Client: How does this nanobody sit on its target, a YchJ family protein from Actinomycetes?

Target: MAPTAERLMRSRFTAFARNDIDHLLRSWHPSTRPALLEPYAGLRWYRLDILRTERGGPFDRDGVVEFRAFHKGDRVGEQHEVSSFVREDGAWFYVAAF

Starting nanobody: EVQLVESGGGLVQPGGSLRLSCAASGFTISSYTMAWFRQAPGKEREFVAESEWGKETEYGASVVGRFTMSRDDSKNTVYLQMNSLRAEDTAVYYCAASFSEFGLRGLYYWGQGTLVTVSS

The two are predicted to dock like this:
Amino acid sequence: MAPTAERLMRSRFTAFARNDIDHLLRSWHPSTRPALLEPYAGLRWYRLDILRTERGGPFDRDGVVEFRAFHKGDRVGEQHEVSSFVREDGAWFYVAAF
Amino acid sequence: EVQLVESGGGLVQPGGSLRLSCAASGFTISSYTMAWFRQAPGKEREFVAESEWGKETEYGASVVGRFTMSRDDSKNTVYLQMNSLRAEDTAVYYCAASFSEFGLRGLYYWGQGTLVTVSS
Repeated sequence: MAPTAERLMRSRFTAFARNDIDHLLRSWHPSTRPALLEPYAGLRWYRLDILRTERGGPFDRDGVVEFRAFHKGDRVGEQHEVSSFVREDGAWFYVAAF
Repeated sequence: EVQLVESGGGLVQPGGSLRLSCAASGFTISSYTMAWFRQAPGKEREFVAESEWGKETEYGASVVGRFTMSRDDSKNTVYLQMNSLRAEDTAVYYCAASFSEFGLRGLYYWGQGTLVTVSS
């Protein structure tokens, strides 16, 4: 169980890199969890740079993580994201990207 | 209720052209990233084209200059114009939609696909 929003984001990045759909769905807040989810395996995620966080600590109720993620495969590129998280019943959940 | 329905596939000779359509329902394409992928027999699914609102369309290296993706927001439909077709373009072509709520790219809703066969 991730103690902070940043740690959850790092674990979700690893899940994207390994196509670990179960971890992605389990860590997704029910309000935003997609009903059908199928990965495209032609992207290889290899680097995550956390740029900043807002709240997201062990006793916070919500958090924001801004990051840059890098992939290769049939396309080489990066994705800059600001993602929101909430903590419910002692666990952090991913809500949405902005 | 997200649905993507591809059409327009078929048999075509090398050098020929086809236009694929993807009709979307359950969401409005104008606010979403729409993409085309293809999967040849025995191969992994391959990126073909991606159109994100406000950005230039991105193409896979194997199709750039020959394929053109377009959108018709009034019909909630995306198209793939395929010109100068080659045998290696033979594949099932998939329409895909990516929502910003998914976070990192690589997660899509997928259509069922339409078969394109390029053969003499």

Consultant: Every structure and binding effect here is computed, not measured. Numbering is sequential along each chain, without an antibody scheme. The binder's CDR3 supplies most contacts, setting Leu104 and Leu107 against target aromatics and pairing its backbone with target Glu38 and Tyr40. The framework packs around that tyrosine, while CDR2 forms salt bridges to target Arg75.

Client: The first mutant carries p.Glu101Pro and p.Leu104Met. Glu101's backbone hydrogen-bonds to target Tyr94; Leu104 nestles among target Phe13, Phe16, Trp45 and Phe67. Should it bind worse than the start, our incumbent?

Consultant: Yes, it is predicted to bind worse. No reliable pose emerges. Proline may disrupt backbone bonding, or methionine may fit less snugly.

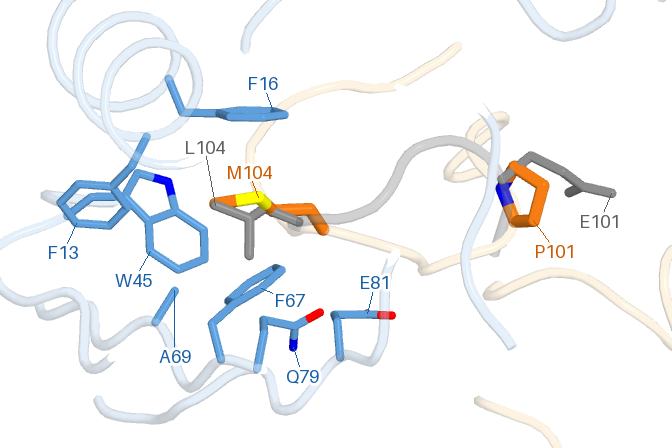
Edits p.Glu101Pro and p.Leu104Met near target Phe13, Phe16 and Trp45, with old side chains gray, new ones orange and target residues blue. Throughout, dashed lines are the polar contacts of just the one model drawn; a bond that most other predictions lack is treated as absent in the text.

Client: Ser100 grazes target Ala97, and Tyr109 rests on target Leu36. Is p.Ser100Asn with p.Tyr109Arg an improvement?

Consultant: No, a predicted step backward, with uncertain placement. Arginine may suit the leucine poorly, but neither edit is isolated.

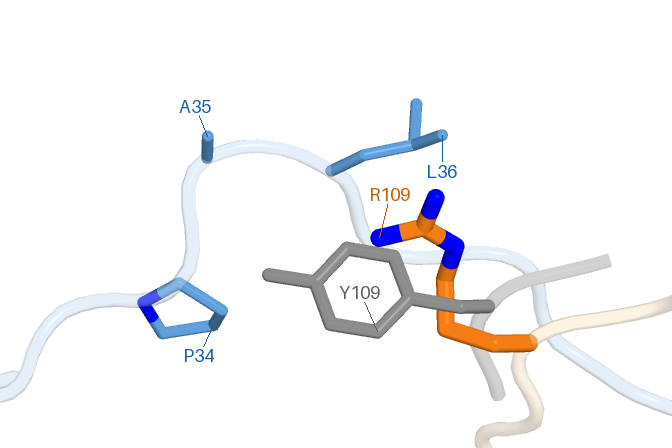
Edit p.Tyr109Arg near target Pro34 and Leu36.

Client: Gly106 and Tyr108 pair backbones with target Tyr40 and Glu38, respectively; Tyr108 also packs against Tyr40. True or false: p.Gly106Asn with p.Tyr108Val costs binding.

Consultant: True, the predicted loss is large. No convincing pose remains, perhaps because both edits disturb the paired stretch.

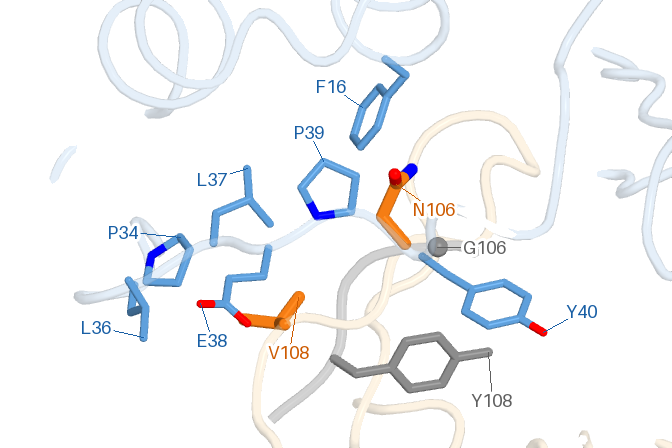
Edits p.Gly106Asn and p.Tyr108Val near target Glu38 and Tyr40.

Client: Phe102 lies against target Trp28 and Pro34. Tell me if p.Phe102Trp compromises binding.

Consultant: Yes, predicted binding suffers. The pose is unreliable, so contacts cannot explain why.

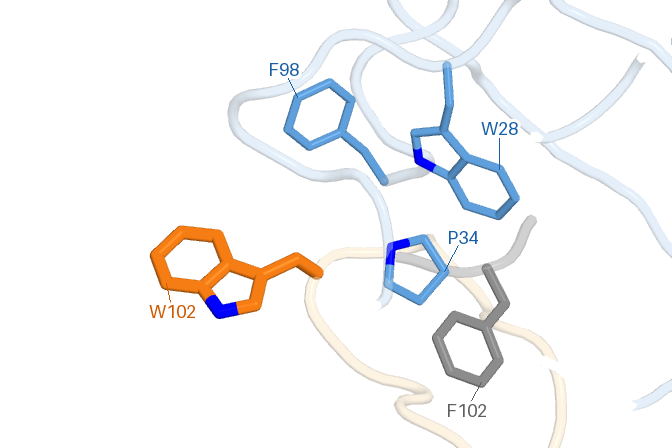
Edit p.Phe102Trp, overlaid on the earlier pose, near target Trp28 and Pro34.

Client: Should p.Ser100Pro, at the position grazing target Ala97, bind worse?

Consultant: No, it should bind better, and becomes the incumbent. Pro100 only brushes target Tyr94 and Ala97, so it may help by stiffening the loop.

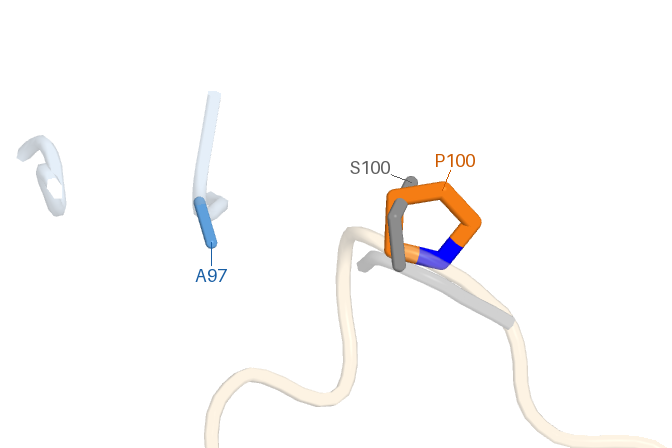
Edit p.Ser100Pro near target Ala97.

Client: Does p.Gly106Ala, where the backbone pairs with target Tyr40, improve on that?

Consultant: No, it is a predicted setback. Ala106 keeps the pairing and touches target Phe16, and binder Phe47 reaches target Asp74. However, binder Arg105 loses its packing on target Trp45 and hydrogen bond to His71. Even a methyl group seems to displace its neighbor.

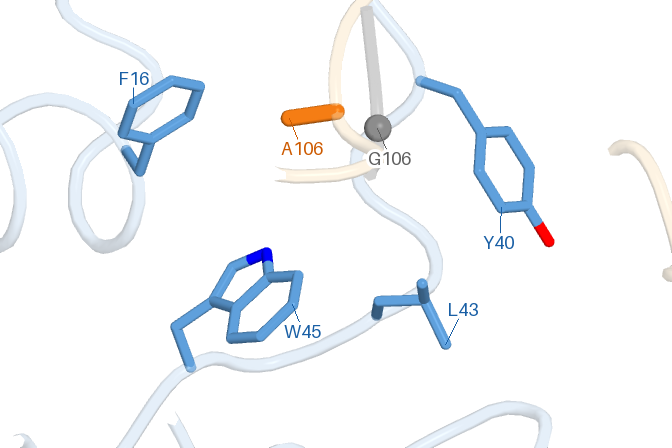
Edit p.Gly106Ala near target Phe16, Tyr40 and Trp45.

Client: Glu101 bonds to target Tyr94; Arg105 lies along target Leu43, Trp45 and His71. True or false: p.Glu101Arg with p.Arg105Gly costs binding.

Consultant: True, predicted binding falls sharply, with no trustworthy pose. Lost Arg105 packing could be responsible, though this pair cannot establish that.

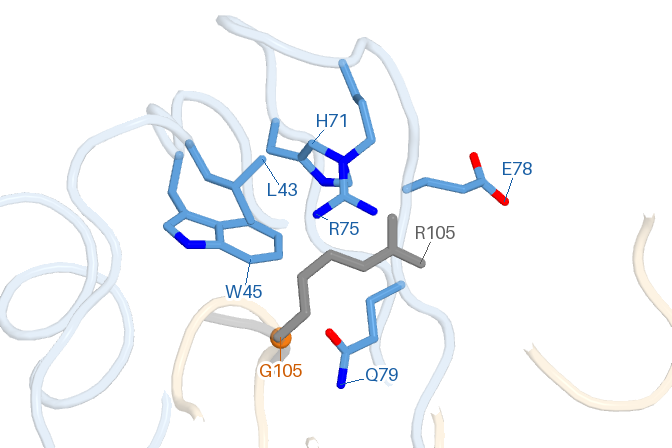
Edit p.Arg105Gly near target Leu43, Trp45 and His71.

Client: Tell me if p.Leu104His with p.Arg105Gly compromises binding. Both original side chains touch target Trp45.

Consultant: Yes, severely, in the prediction, and the pose is unresolved. Polar histidine probably suits the aromatic pocket poorly, but its effect is not separable.

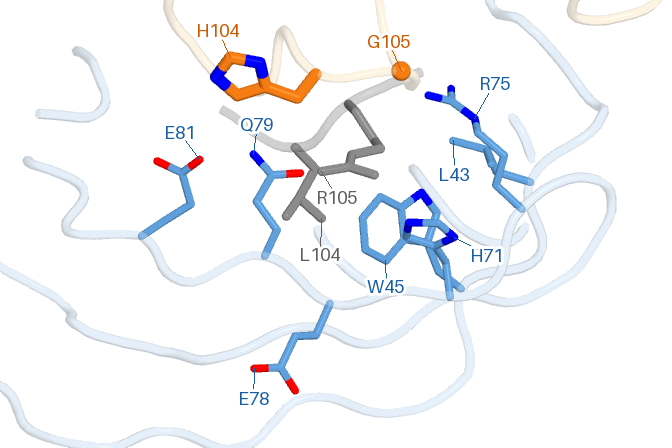
Edits p.Leu104His and p.Arg105Gly, overlaid on the earlier pose, near target Trp45 and His71.

Client: Glu50 forms a salt bridge with target Arg75, and Gly106 pairs with target Tyr40. Should p.Glu50Asp with p.Gly106Asp bind worse?

Consultant: Yes, it should bind far worse, and no dependable pose appears. Aspartate might fall short at 50, crowd position 106, or both.

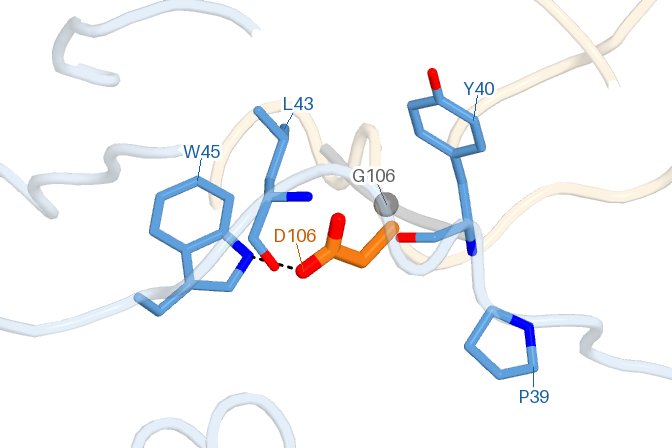
Edit p.Gly106Asp near target Tyr40 and Trp45.

Client: Is p.Arg105Gly alone an improvement? Besides packing, Arg105 hydrogen-bonds to target His71, but sits near the like-charged target Arg75.

Consultant: No, a large predicted step backward. Gly105 keeps only a backbone bond to target Gln79, and binder Leu104 loses target Ala69. Arginine's packing and hydrogen bonding apparently outweigh any repulsion.

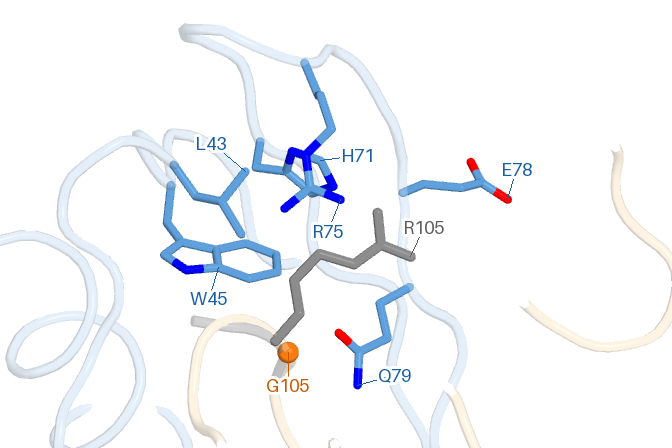
Edit p.Arg105Gly near target Trp45, His71, Arg75 and Gln79.

Client: Glu101 bonds to target Tyr94, and Phe102 now touches target Trp28, Pro34 and Leu37. True or false: p.Glu101Arg with p.Phe102Trp costs binding.

Consultant: False; it gains predicted binding and becomes the incumbent. Arg101 keeps its bond, pairs backbones with target Ala97 and packs against Phe98. Trp102 retains the packing and adds a backbone bond to target Tyr94, while binder Arg105 gains a hydrogen bond to target Gln79. Tryptophan alone hurt the starting design, so its effect may depend on its neighbors.

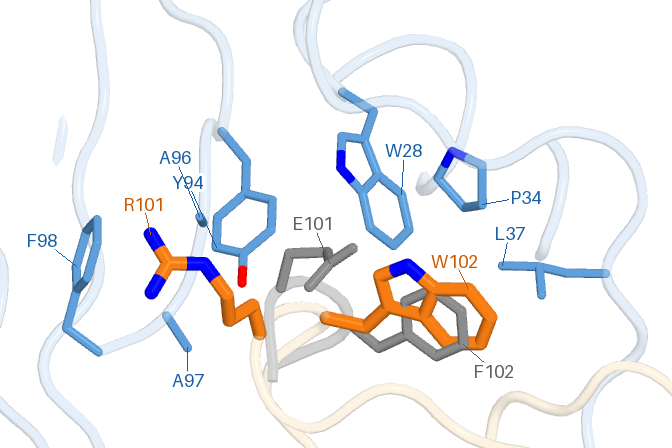
Edits p.Glu101Arg and p.Phe102Trp near target Trp28, Tyr94, Ala97 and Phe98.

Client: Tell me if p.Arg101Gly compromises binding, given that arginine's contact with target Phe98.

Consultant: No, predicted binding is about the same, and the incumbent stays. The Phe98 contact and Arg105's new hydrogen bond disappear, but both backbone bonds at 101 persist, suggesting they matter more than the side chain.

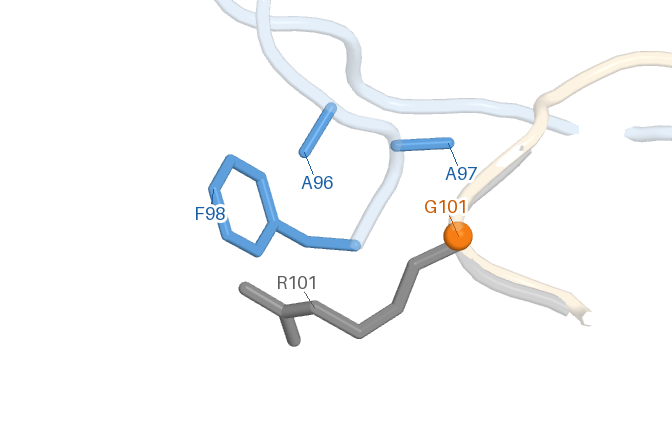
Edit p.Arg101Gly near target Ala97 and Phe98.

Client: Leu104 fills the target's aromatic pocket, also touching Ala69 and Gln79. Should p.Leu104Phe bind worse?

Consultant: Yes, it should bind much worse. Phe104 reaches target Met9 but loses Gln79, and binder Arg101, Arg105 and Leu107 each shed a contact. The ring probably pushes the loop out of place.

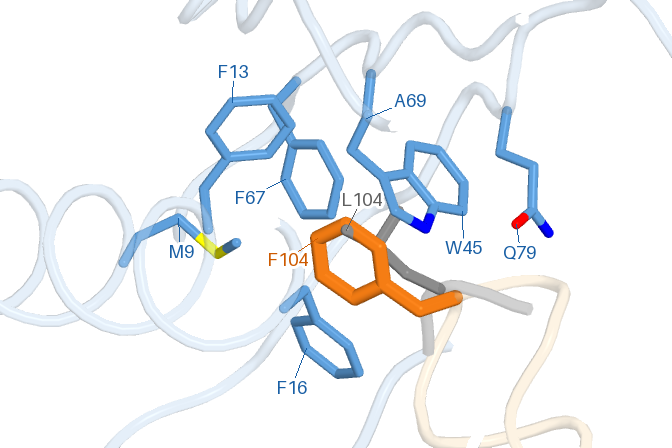
Edit p.Leu104Phe near target Met9, Phe13, Phe16 and Gln79.

Client: Glu58 makes a salt bridge to target Arg75; Gly106 pairs with target Tyr40. Is p.Glu58Leu with p.Gly106Thr an improvement?

Consultant: No, a major predicted setback, without a credible pose. Leucine cannot form the bridge, and threonine may crowd 106; either could contribute.

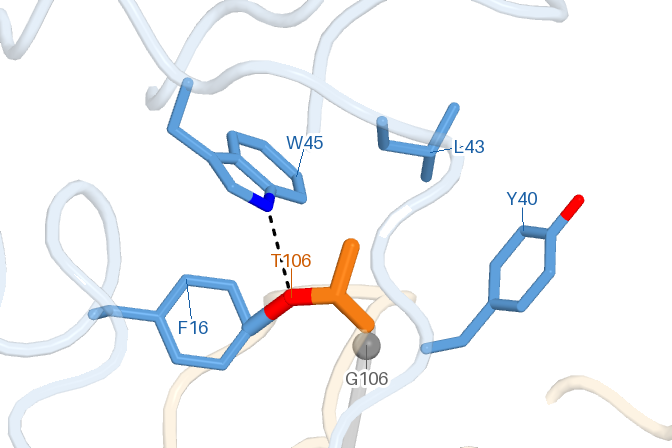
Edit p.Gly106Thr near target Phe16, Tyr40 and Trp45.

Client: True or false: p.Glu58His alone, changing that partner of target Arg75, costs binding.

Consultant: True, predicted binding drops. His58 makes no lasting contact, and binder Arg105 loses packing on target His71, although Arg101 gains target Ala96. The negative charge at 58 appears useful.

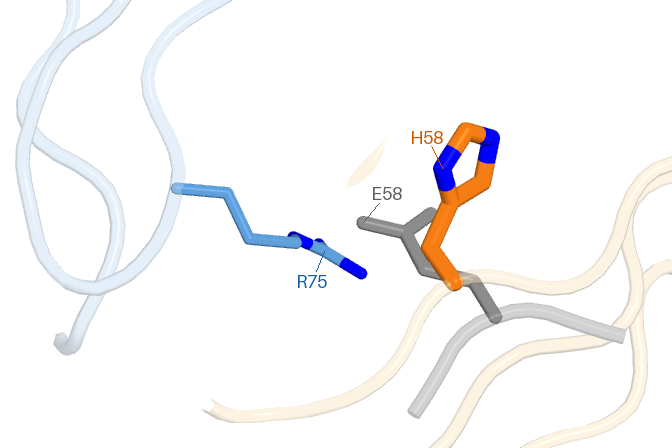
Edit p.Glu58His near target Arg75.

Client: Trp102 covers target Trp28, Pro34 and Leu37; Tyr109 touches target Leu36 and Leu37. Tell me if p.Trp102Tyr with p.Tyr109Met compromises binding.

Consultant: Yes, predicted binding weakens. Tyr102 touches only target Trp28 and Thr32, and Met109 just skims Leu36. Binder Arg101 loses target Phe98, and Arg105 trades a hydrogen bond to target Gln79 for a backbone bond to Trp45. Thinner nonpolar packing is a plausible cause, though neither edit is isolated.

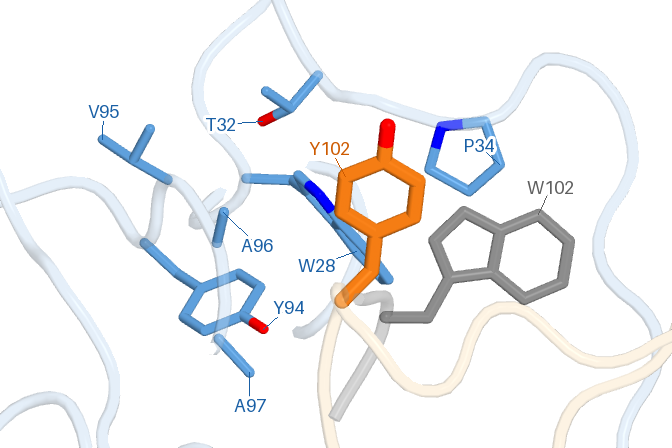
Edit p.Trp102Tyr near target Trp28, Thr32 and Pro34.

Client: Tyr108 pairs with target Glu38's backbone and packs against target Tyr40. Should p.Tyr108Glu bind worse?

Consultant: Yes, it should bind far worse, with no reliable pose. Glutamate presumably sacrifices ring packing and brings a like charge near Glu38.

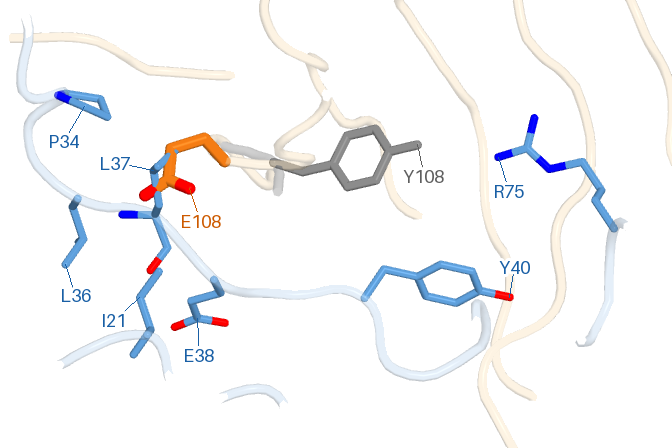
Edit p.Tyr108Glu, overlaid on the earlier pose, near target Glu38 and Tyr40.

Client: Phe99 has no persistent target contact. Is p.Phe99Asn an improvement?

Consultant: Yes, a predicted improvement, making it the incumbent. Asn99 has no lasting contact either, and binder Arg101 shifts from target Phe98 to Ala96. The contacts do not explain the gain.

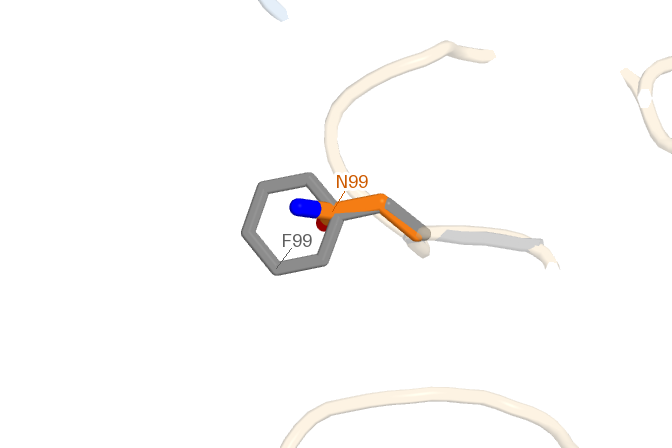
Edit p.Phe99Asn, with no target residue close enough to draw.

Client: Which design is best overall?

Consultant: The one carrying p.Phe99Asn, p.Ser100Pro, p.Glu101Arg and p.Phe102Trp. It is predicted to bind far better than the start, with a confidently modelled interface.

Final nanobody: EVQLVESGGGLVQPGGSLRLSCAASGFTISSYTMAWFRQAPGKEREFVAESEWGKETEYGASVVGRFTMSRDDSKNTVYLQMNSLRAEDTAVYYCAASNPRWGLRGLYYWGQGTLVTVSS

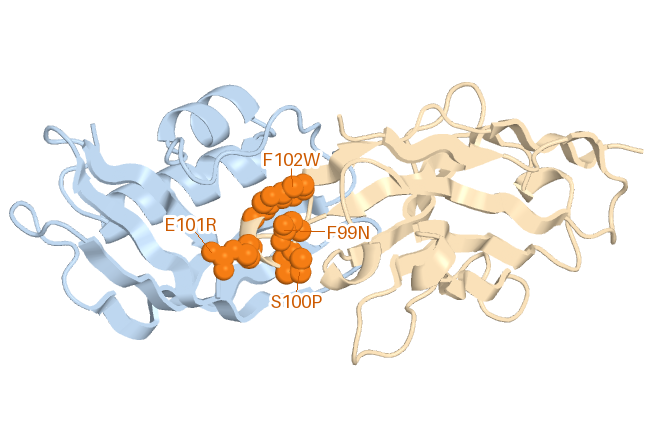
The final complex, with the target pale blue, the binder pale orange and side chains that differ from the start as orange spheres.

Client: What does this target want from a binder?

Consultant: The predictions favor leucine at binder position 104 in the aromatic pocket, arginine at 105 along target Trp45 and His71, glycine at 106, and tyrosine at 108 against target Tyr40. They favor keeping the glutamates at 50 and 58 facing target Arg75, with clearer evidence for 58, and the nonpolar packing of Leu107 and Tyr109, neither tested alone.

Asn99 and Pro100 help with little or no direct contact. Trp102 is favored in the Pro100 loop alongside arginine or glycine at 101, where backbone bonding seems to count most. The predictions argue against a bulky ring at 104, stripping the side chain from 105, adding one at 106, or placing an acid at 108.